# Binding an AF_0612 family aspartic protease

The target is a bacterial clan AA aspartic protease of the AF_0612 family.

Target sequence: MGFVYAMTEVTNVAGDGGCYRASFLVDTGAIDTVIPANELDTIGVARKNKRSYELADGSHVSYDAGYALVRIGGEEVAANVIFGENDTEPLLGVTALESAGFVVDPVNRVLKKVVMPLK

Starting binder sequence: SREERRRRLREEMRRLYRRLLRELVRHGLITEEKARRLASANPSPEMINIFVQAVLDAFPDRLPRELREMIRELQRMFEEYRRLER

In silico complex, binder last:
């Protein structure tokens, strides 16, 4: 099984905190995009929500979430972003990919822009 | 029909979204280049709703009245759009 990566740029809407650029692991099994919390803090993304998960032992883990602009291959979209552990590998979730019009090409291990004629 | 109303509402939201982007540029709140990239994505109503939340978060006390009205309208349209989903 090979991995797919996409060069991704993340900013706040105002554009006044610089940007976070990294090669994101494309994870079609993940709904939300996950970014190291310290990087989101540095670019000025506000924590607006929490996302909680129930673990198998009945305990809970919670992550902060916010809104950011995500740029992939010349397309830019607004997305929910999860404040992950500071040393986590950034993950590009399916909702951001689909919003920007990309699908994974599993044979060539790249993102492809979907161009669908409307008939 | 319900599907037809959703489709029309989606297109109306996209038109107002693109107008909002132009106004954000005119007021100096985003760059023209960023607006162009955001417009080219042809976003879903869900993405538009996320975007307007991001704008409100970025400019909590500084949005001109005209922009606040556009955002409120997009939020109303999104709530109707969501009610039509089944």
């Amino acid at each position: 099984m090979g991995f797919v990566y996409a060069m991704t740029e993340v900013t706040n809407v105002a554009g006044d905190g610089g940007c976070y650029r990294a090669s994101f692991l494309v994870d079609t099994g993940a709904i939300d995009t996950v970014i190291p919390a310290n990087e989101l803090d540095t670019i000025g993304v506000a924590r607006k929500n929490k996302r909680s998960y129930e673990l198998a032992d009945g305990s809970h883990v919670s992550y902060d979430a916010g809104y950011a602009l995500v740029r992939i291959g010349g397309e830019e979209v607004a997305a929910n972003v999860i404040f992950g552990e500071n040393d986590t590998e950034p993950l590009l979730g399916v909702t951001a990919l689909e919003s920007a019009g990309f699908v994974v090409d599993p044979v060539n291990r790249v993102l492809k822009k979907v161009v669908m004629p409307l008939k | 029909s319900r599907e037809e109303r959703r489709r029309r509402l989606r297109e109306e939201m996209r038109r107002l979204y693109r107008r909002l982007l132009r106004e954000l540029v005119r007021h100096g709140l985003i760059t023209e280049e960023k607006a162009r990239r955001l417009a080219s994505a042809n976003p879903s109503p869900e993405m538009i709703n996320i975007f307007v939340q991001a704008v409100l978060d970025a400019f909590p006390d500084r949005l001109p009245r005209e922009l606040r009205e556009m955002i409120r309208e997009l939020q109303r349209m999104f709530e109707e759009y969501r009610r039509l989903e089944r």

All structures and outcomes here come from computation, not experiment.

## The central helices and their connecting loops

Is a candidate with binder mutations I30Y, L38V, A41I and M47K predicted to bind better or worse than the starting design, the first incumbent?

Result: Far worse. Binder Leu38 and Met47 originally pack against a target strand, including Val77, whereas this candidate has no reliable pose. Shortening one and charging the other may spoil that packing, though no mutation is tested alone.

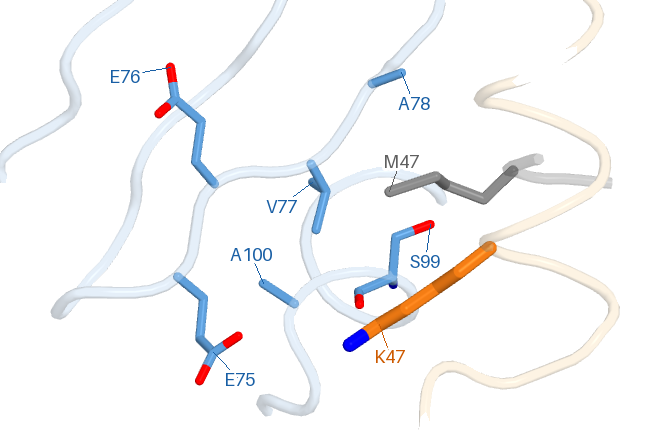
M47K near target Val77, Ala78 and Ser99, with the old side chain gray, the new one orange and target residues blue. The close-ups each come from a single predicted structure, whose polar contacts are dashed; some don't hold up in repeat predictions, and the text doesn't count them.

Is the A41G candidate expected to bind less well than the incumbent?

Result: No, better, and it becomes the incumbent. Binder Ala41 only grazes target Glu75, Glu76, Val77 and Ser99, and glycine makes no lasting contact. Contacts do not explain the gain, but a smaller, more flexible residue may help the loop settle.

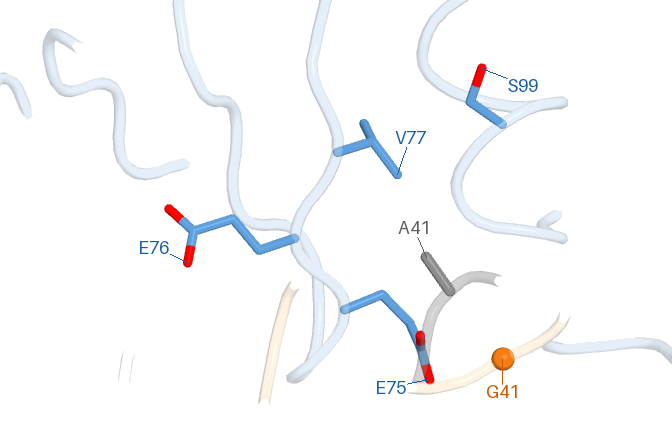
A41G near target Glu75, Glu76, Val77 and Ser99.

Would Y17F, R19E, K34S and I50V make the predicted binding worse or better?

Result: Better, and all four carry forward. Binder Ser34 hydrogen-bonds to target Glu76, replacing lysine's salt bridge there and its contacts with target Thr11 and Leu69. Binder Val50 keeps isoleucine's packing on target Tyr67, Ala78 and Ala79, while positions 17 and 19 stay off the interface.

Elsewhere, binder Ile30 gains packing on target Val13, binder Asp57 gains a backbone hydrogen bond to target Lys48, and binder Ser40 loses its bond to target Glu75. Smaller side chains may allow a closer fit, but the credit is shared.

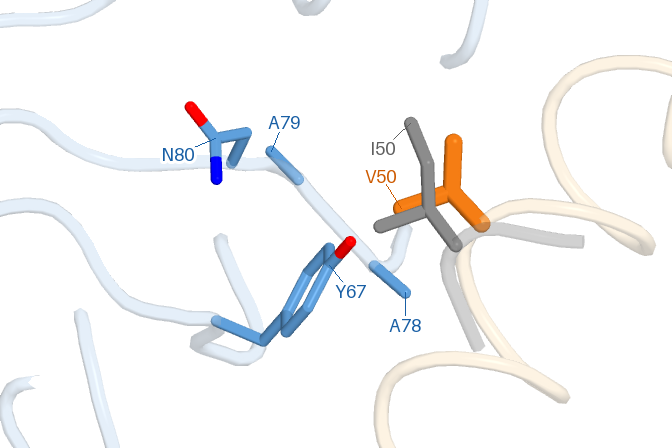
I50V near target Tyr67, Ala78, Ala79 and Asn80.

Are E33Q, F51P, V55E and Y81M expected to make the binder stickier?

Result: No, far less sticky, with no dependable pose. In the incumbent, binder Phe51 packs on target Ala78, and binder Tyr81 hydrogen-bonds to the backbone of target Lys119. Proline is a plausible culprit because it removes the ring and tends to break helices.

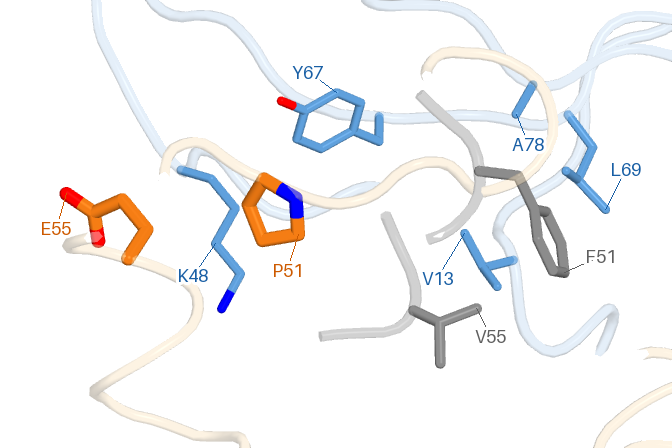
F51P and V55E overlaid on the earlier pose, near target Val13, Leu69 and Ala78.

## Around the target's Glu76 and Tyr67

Is the T31K, R37N, D61G and L67I candidate predicted to bind better or worse than the incumbent?

Result: Neither; about the same, so the incumbent stays. Binder Arg37 forms a salt bridge with target Glu76 but sits near the like-charged target Arg71. Asparagine hydrogen-bonds to that glutamate instead, perhaps trading some attraction for less repulsion. Binder Glu33 gains a salt bridge to target Arg71, and binder Lys31 packs on target Gly15. The other two mutations make no steady contact.

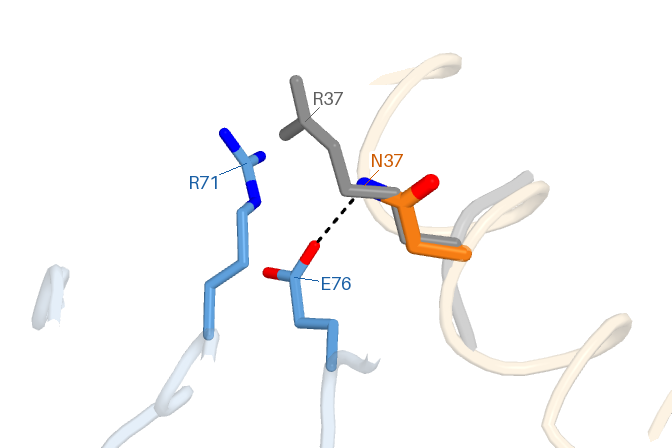
R37N near target Arg71 and Glu76.

Is the Q53Y candidate expected to bind less well than the incumbent?

Result: No, about as well, and it is not kept. Binder Gln53 both hydrogen-bonds to and packs on target Tyr67, while tyrosine only packs. The larger ring may offset the lost bond.

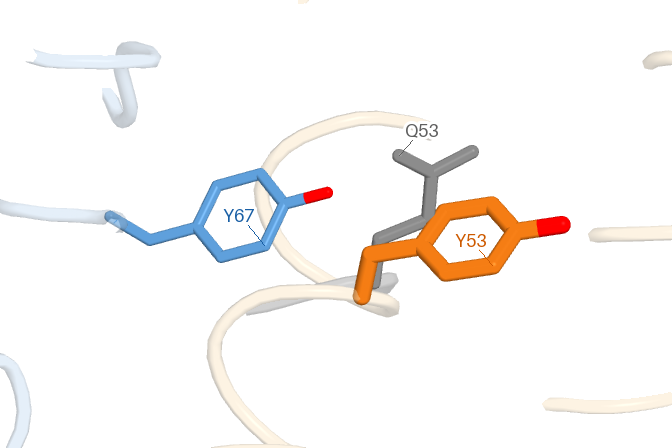
Q53Y beside target Tyr67.

Would S34N, R37H, M47L and F51L make the predicted binding worse or better?

Result: Far worse, with no convincing placement. Both binder residues bonding to target Glu76 change, as do two that cover target Ala78. Disturbing the polar and nonpolar contacts together may leave too little to anchor the binder.

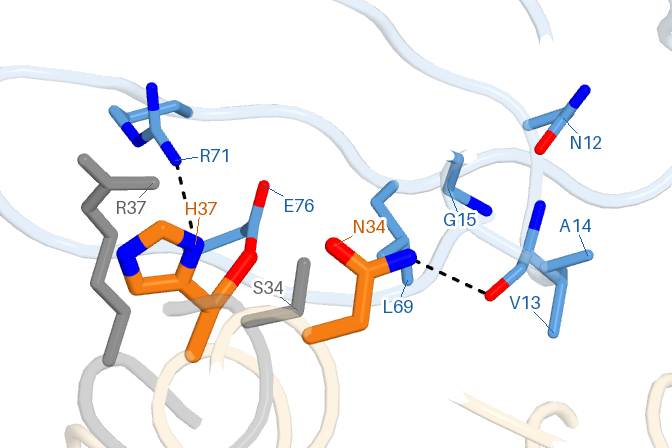
S34N and R37H near target Leu69, Arg71 and Glu76.

Are G41D, N42I, F51L and D57Y expected to make the binder stickier?

Result: No, much less sticky, and the pose becomes uncertain. Aspartate at binder position 41 could repel nearby target Glu75, and leucine may cover target Ala78 less well than phenylalanine. Tyrosine also adds bulk where binder Asp57 meets target Lys48 and Tyr67.

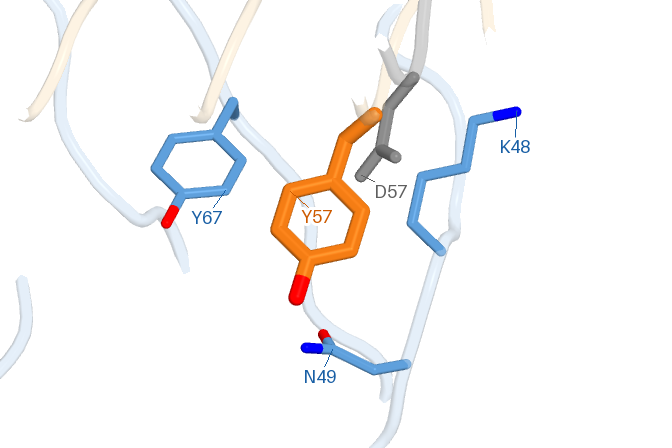
D57Y near target Lys48, Asn49 and Tyr67.

## The nonpolar patch and its borders

Is the I30D, L38M, V50I and F51Y candidate predicted to bind better or worse than the incumbent?

Result: Far worse, without a credible pose. All four binder positions normally pack on the target. Aspartate puts a charge against target Val13, and tyrosine adds a hydroxyl near target Ala78, both potentially costly to bury. V50I merely restores the starting residue, making it a weaker suspect.

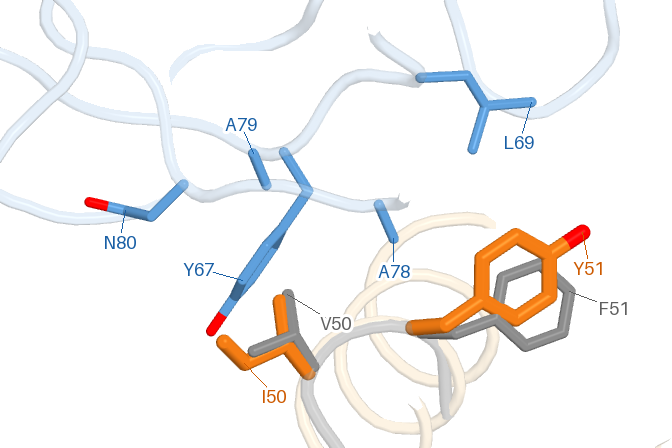
V50I and F51Y overlaid on the earlier pose, near target Tyr67, Leu69 and Ala78.

Is the R6K, I30E, L38T and V50I candidate expected to bind less well than the incumbent?

Result: Yes, far less well, and no clear pose emerges. Binder Arg6 only brushes target Lys119. Likelier causes are a charge facing target Val13 and a short, polar threonine replacing the leucine against target Glu76 and Val77.

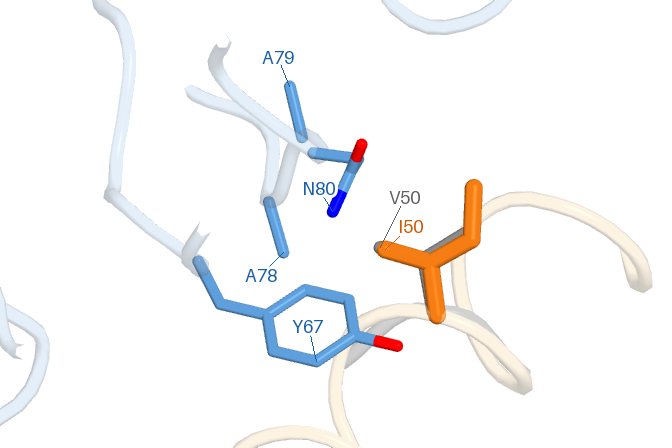
V50I overlaid on the earlier pose, near target Tyr67, Ala78 and Ala79.

Would L29M, Q53E, V55D and Y81W make the predicted binding worse or better?

Result: Far worse, with no trustworthy pose. Aspartate brings charge near target Val13 and could destabilize the binder's third helix. Binder Gln53's hydrogen bond to target Tyr67 and binder Tyr81's to target Lys119 are also at risk, though the cause is unresolved.

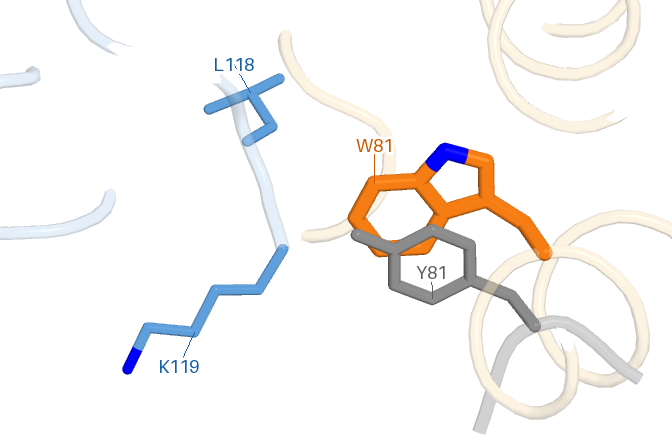
Y81W near target Leu118 and Lys119.

Are R10S, I30R, A54S and Y81V expected to make the binder stickier?

Result: No, far less sticky, with no settled pose. Arginine replaces the isoleucine against target Val13, serine adds polarity against target Tyr67, and valine cannot reproduce binder Tyr81's side-chain hydrogen bond. Binder position 30 seems to dislike either charge, although it never changes alone.

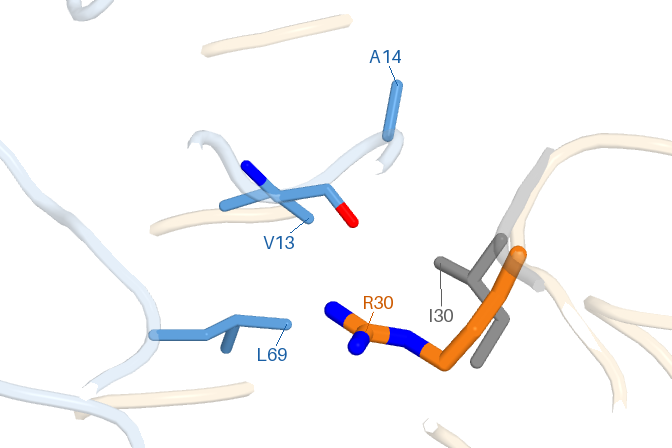
I30R overlaid on the earlier pose, near target Val13, Ala14 and Leu69.

Is the R10A, R37Y, F51L and V55L candidate predicted to bind better or worse than the incumbent?

Result: Far worse, and its placement is unreliable. Tyrosine cannot form binder Arg37's salt bridge to target Glu76, but the asparagine candidate copes without it. Ring bulk there, or the recurring loss of binder Phe51, may matter more.

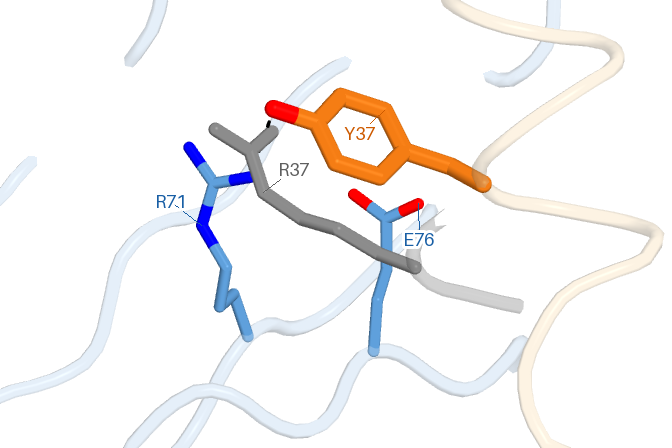
R37Y near target Arg71 and Glu76.

## The target's strands and flanking loops

Is the D57E candidate expected to bind less well than the incumbent?

Result: No, about as well, so the incumbent stays. Glutamate retains the backbone hydrogen bond to target Lys48 and the packing on target Lys48 and Tyr67. Its extra length apparently adds little.

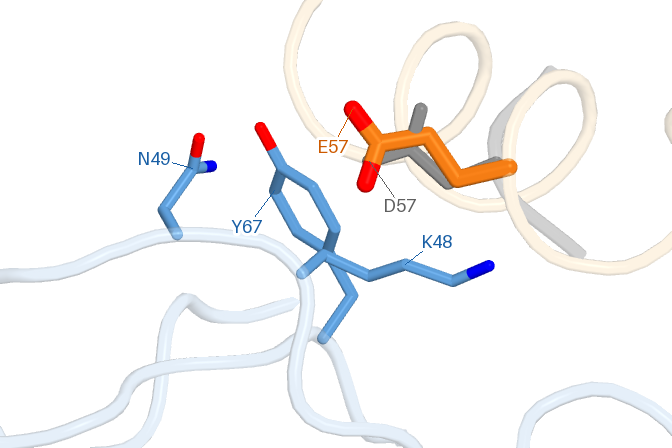
D57E near target Lys48, Asn49 and Tyr67.

Would N42R make the predicted binding worse or better?

Result: Neither, and it is set aside. Binder Asn42 has no persistent contact, whereas arginine reaches target Leu118 but approaches the positive target Lys119. Packing and repulsion may cancel.

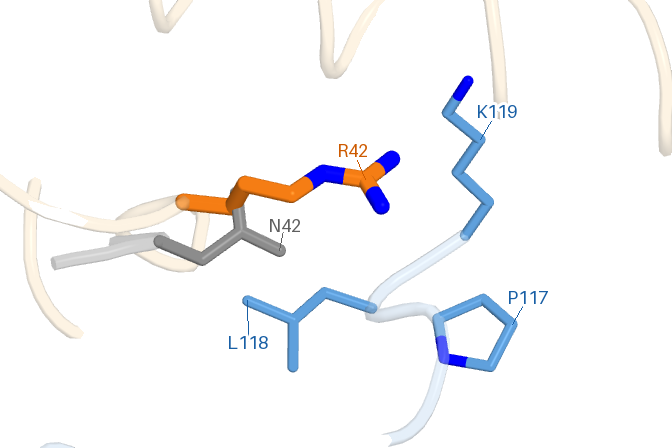
N42R near target Pro117, Leu118 and Lys119.

Is L38Y expected to make the binder stickier?

Result: No, far less sticky, and this mutation alone leaves the pose in doubt. Binder Leu38 fits against target Glu76 and Val77, where tyrosine is probably too bulky. Candidates with valine, methionine or threonine here also fare badly, suggesting that leucine's particular shape matters.

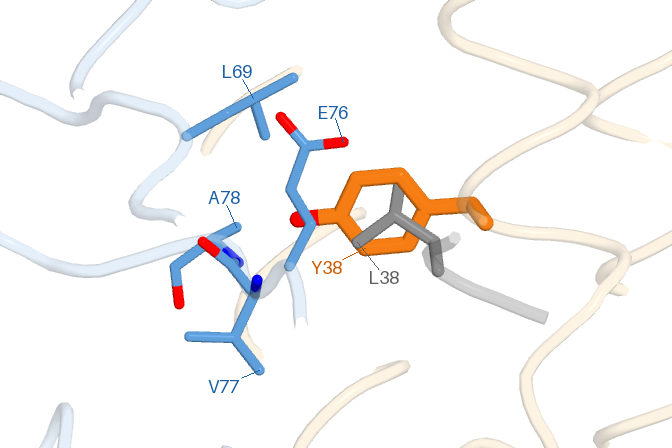
L38Y near target Leu69, Glu76, Val77 and Ala78.

Is the T31K, A39G, S40R and D57V candidate predicted to bind better or worse than the incumbent?

Result: Better, and all four are kept. Binder Lys31 packs on target Gly15, which threonine only skims. Binder Arg40 hydrogen-bonds to the backbone of target Gly74, where serine has no steady contact, and binder Gly39 stays clear. Binder Val57 loses the backbone hydrogen bond but still packs on target Lys48 and Tyr67. Longer side chains may extend the interface, though no mutation is isolated and T31K also appears in a neutral candidate.

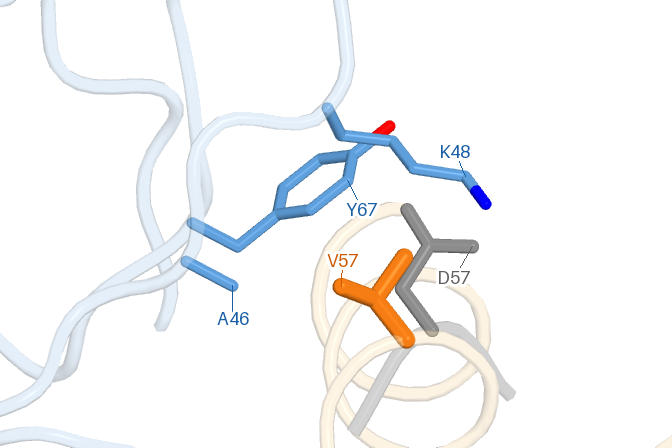
D57V near target Ala46, Lys48 and Tyr67.

## What the target wants

This candidate is the best overall, with a confidently modelled interface and far better predicted binding than the start. It carries Y17F, R19E, T31K, K34S, A39G, S40R, A41G, I50V and D57V.

Final binder sequence: SREERRRRLREEMRRLFRELLRELVRHGLIKEESARRLGRGNPSPEMINVFVQAVLVAFPDRLPRELREMIRELQRMFEEYRRLER

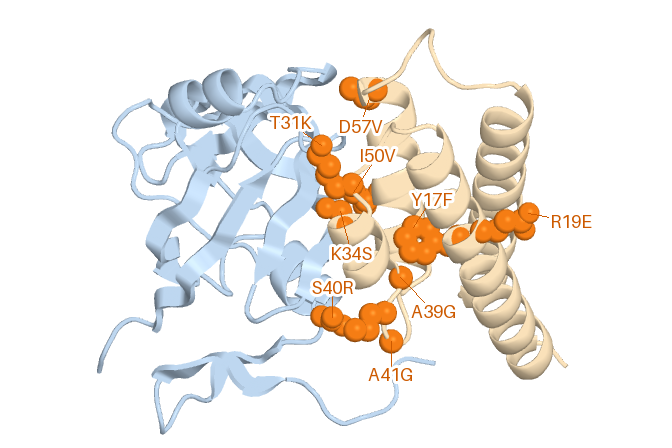
The final complex, with the target pale blue, the binder pale orange and side chains that differ from the start shown as orange spheres.

The predictions favor a closely fitted nonpolar center: binder Leu38, Met47, Val50 and Phe51 over target Tyr67, Leu69 and Val77 to Ala79. Binder Ile30, Ala58 and Phe59 cover target Val13, while binder Ala54 and Val57 meet target Tyr67.

Around that center, they favor hydrogen-bond donors at binder positions 34 and 37 for target Glu76, and glycine at binder position 41. Long side chains at binder positions 31 and 40 reach the target's loops. Binder position 53 accepts glutamine or tyrosine, and position 57 accepts valine or either acidic residue.

The clearest thing to avoid is a bulky ring at binder position 38. With less certainty, since these changes come only in combinations, the predictions also disfavor replacing binder Phe51, putting rings at binder position 37, and placing charges at binder positions 30, 47 or 55.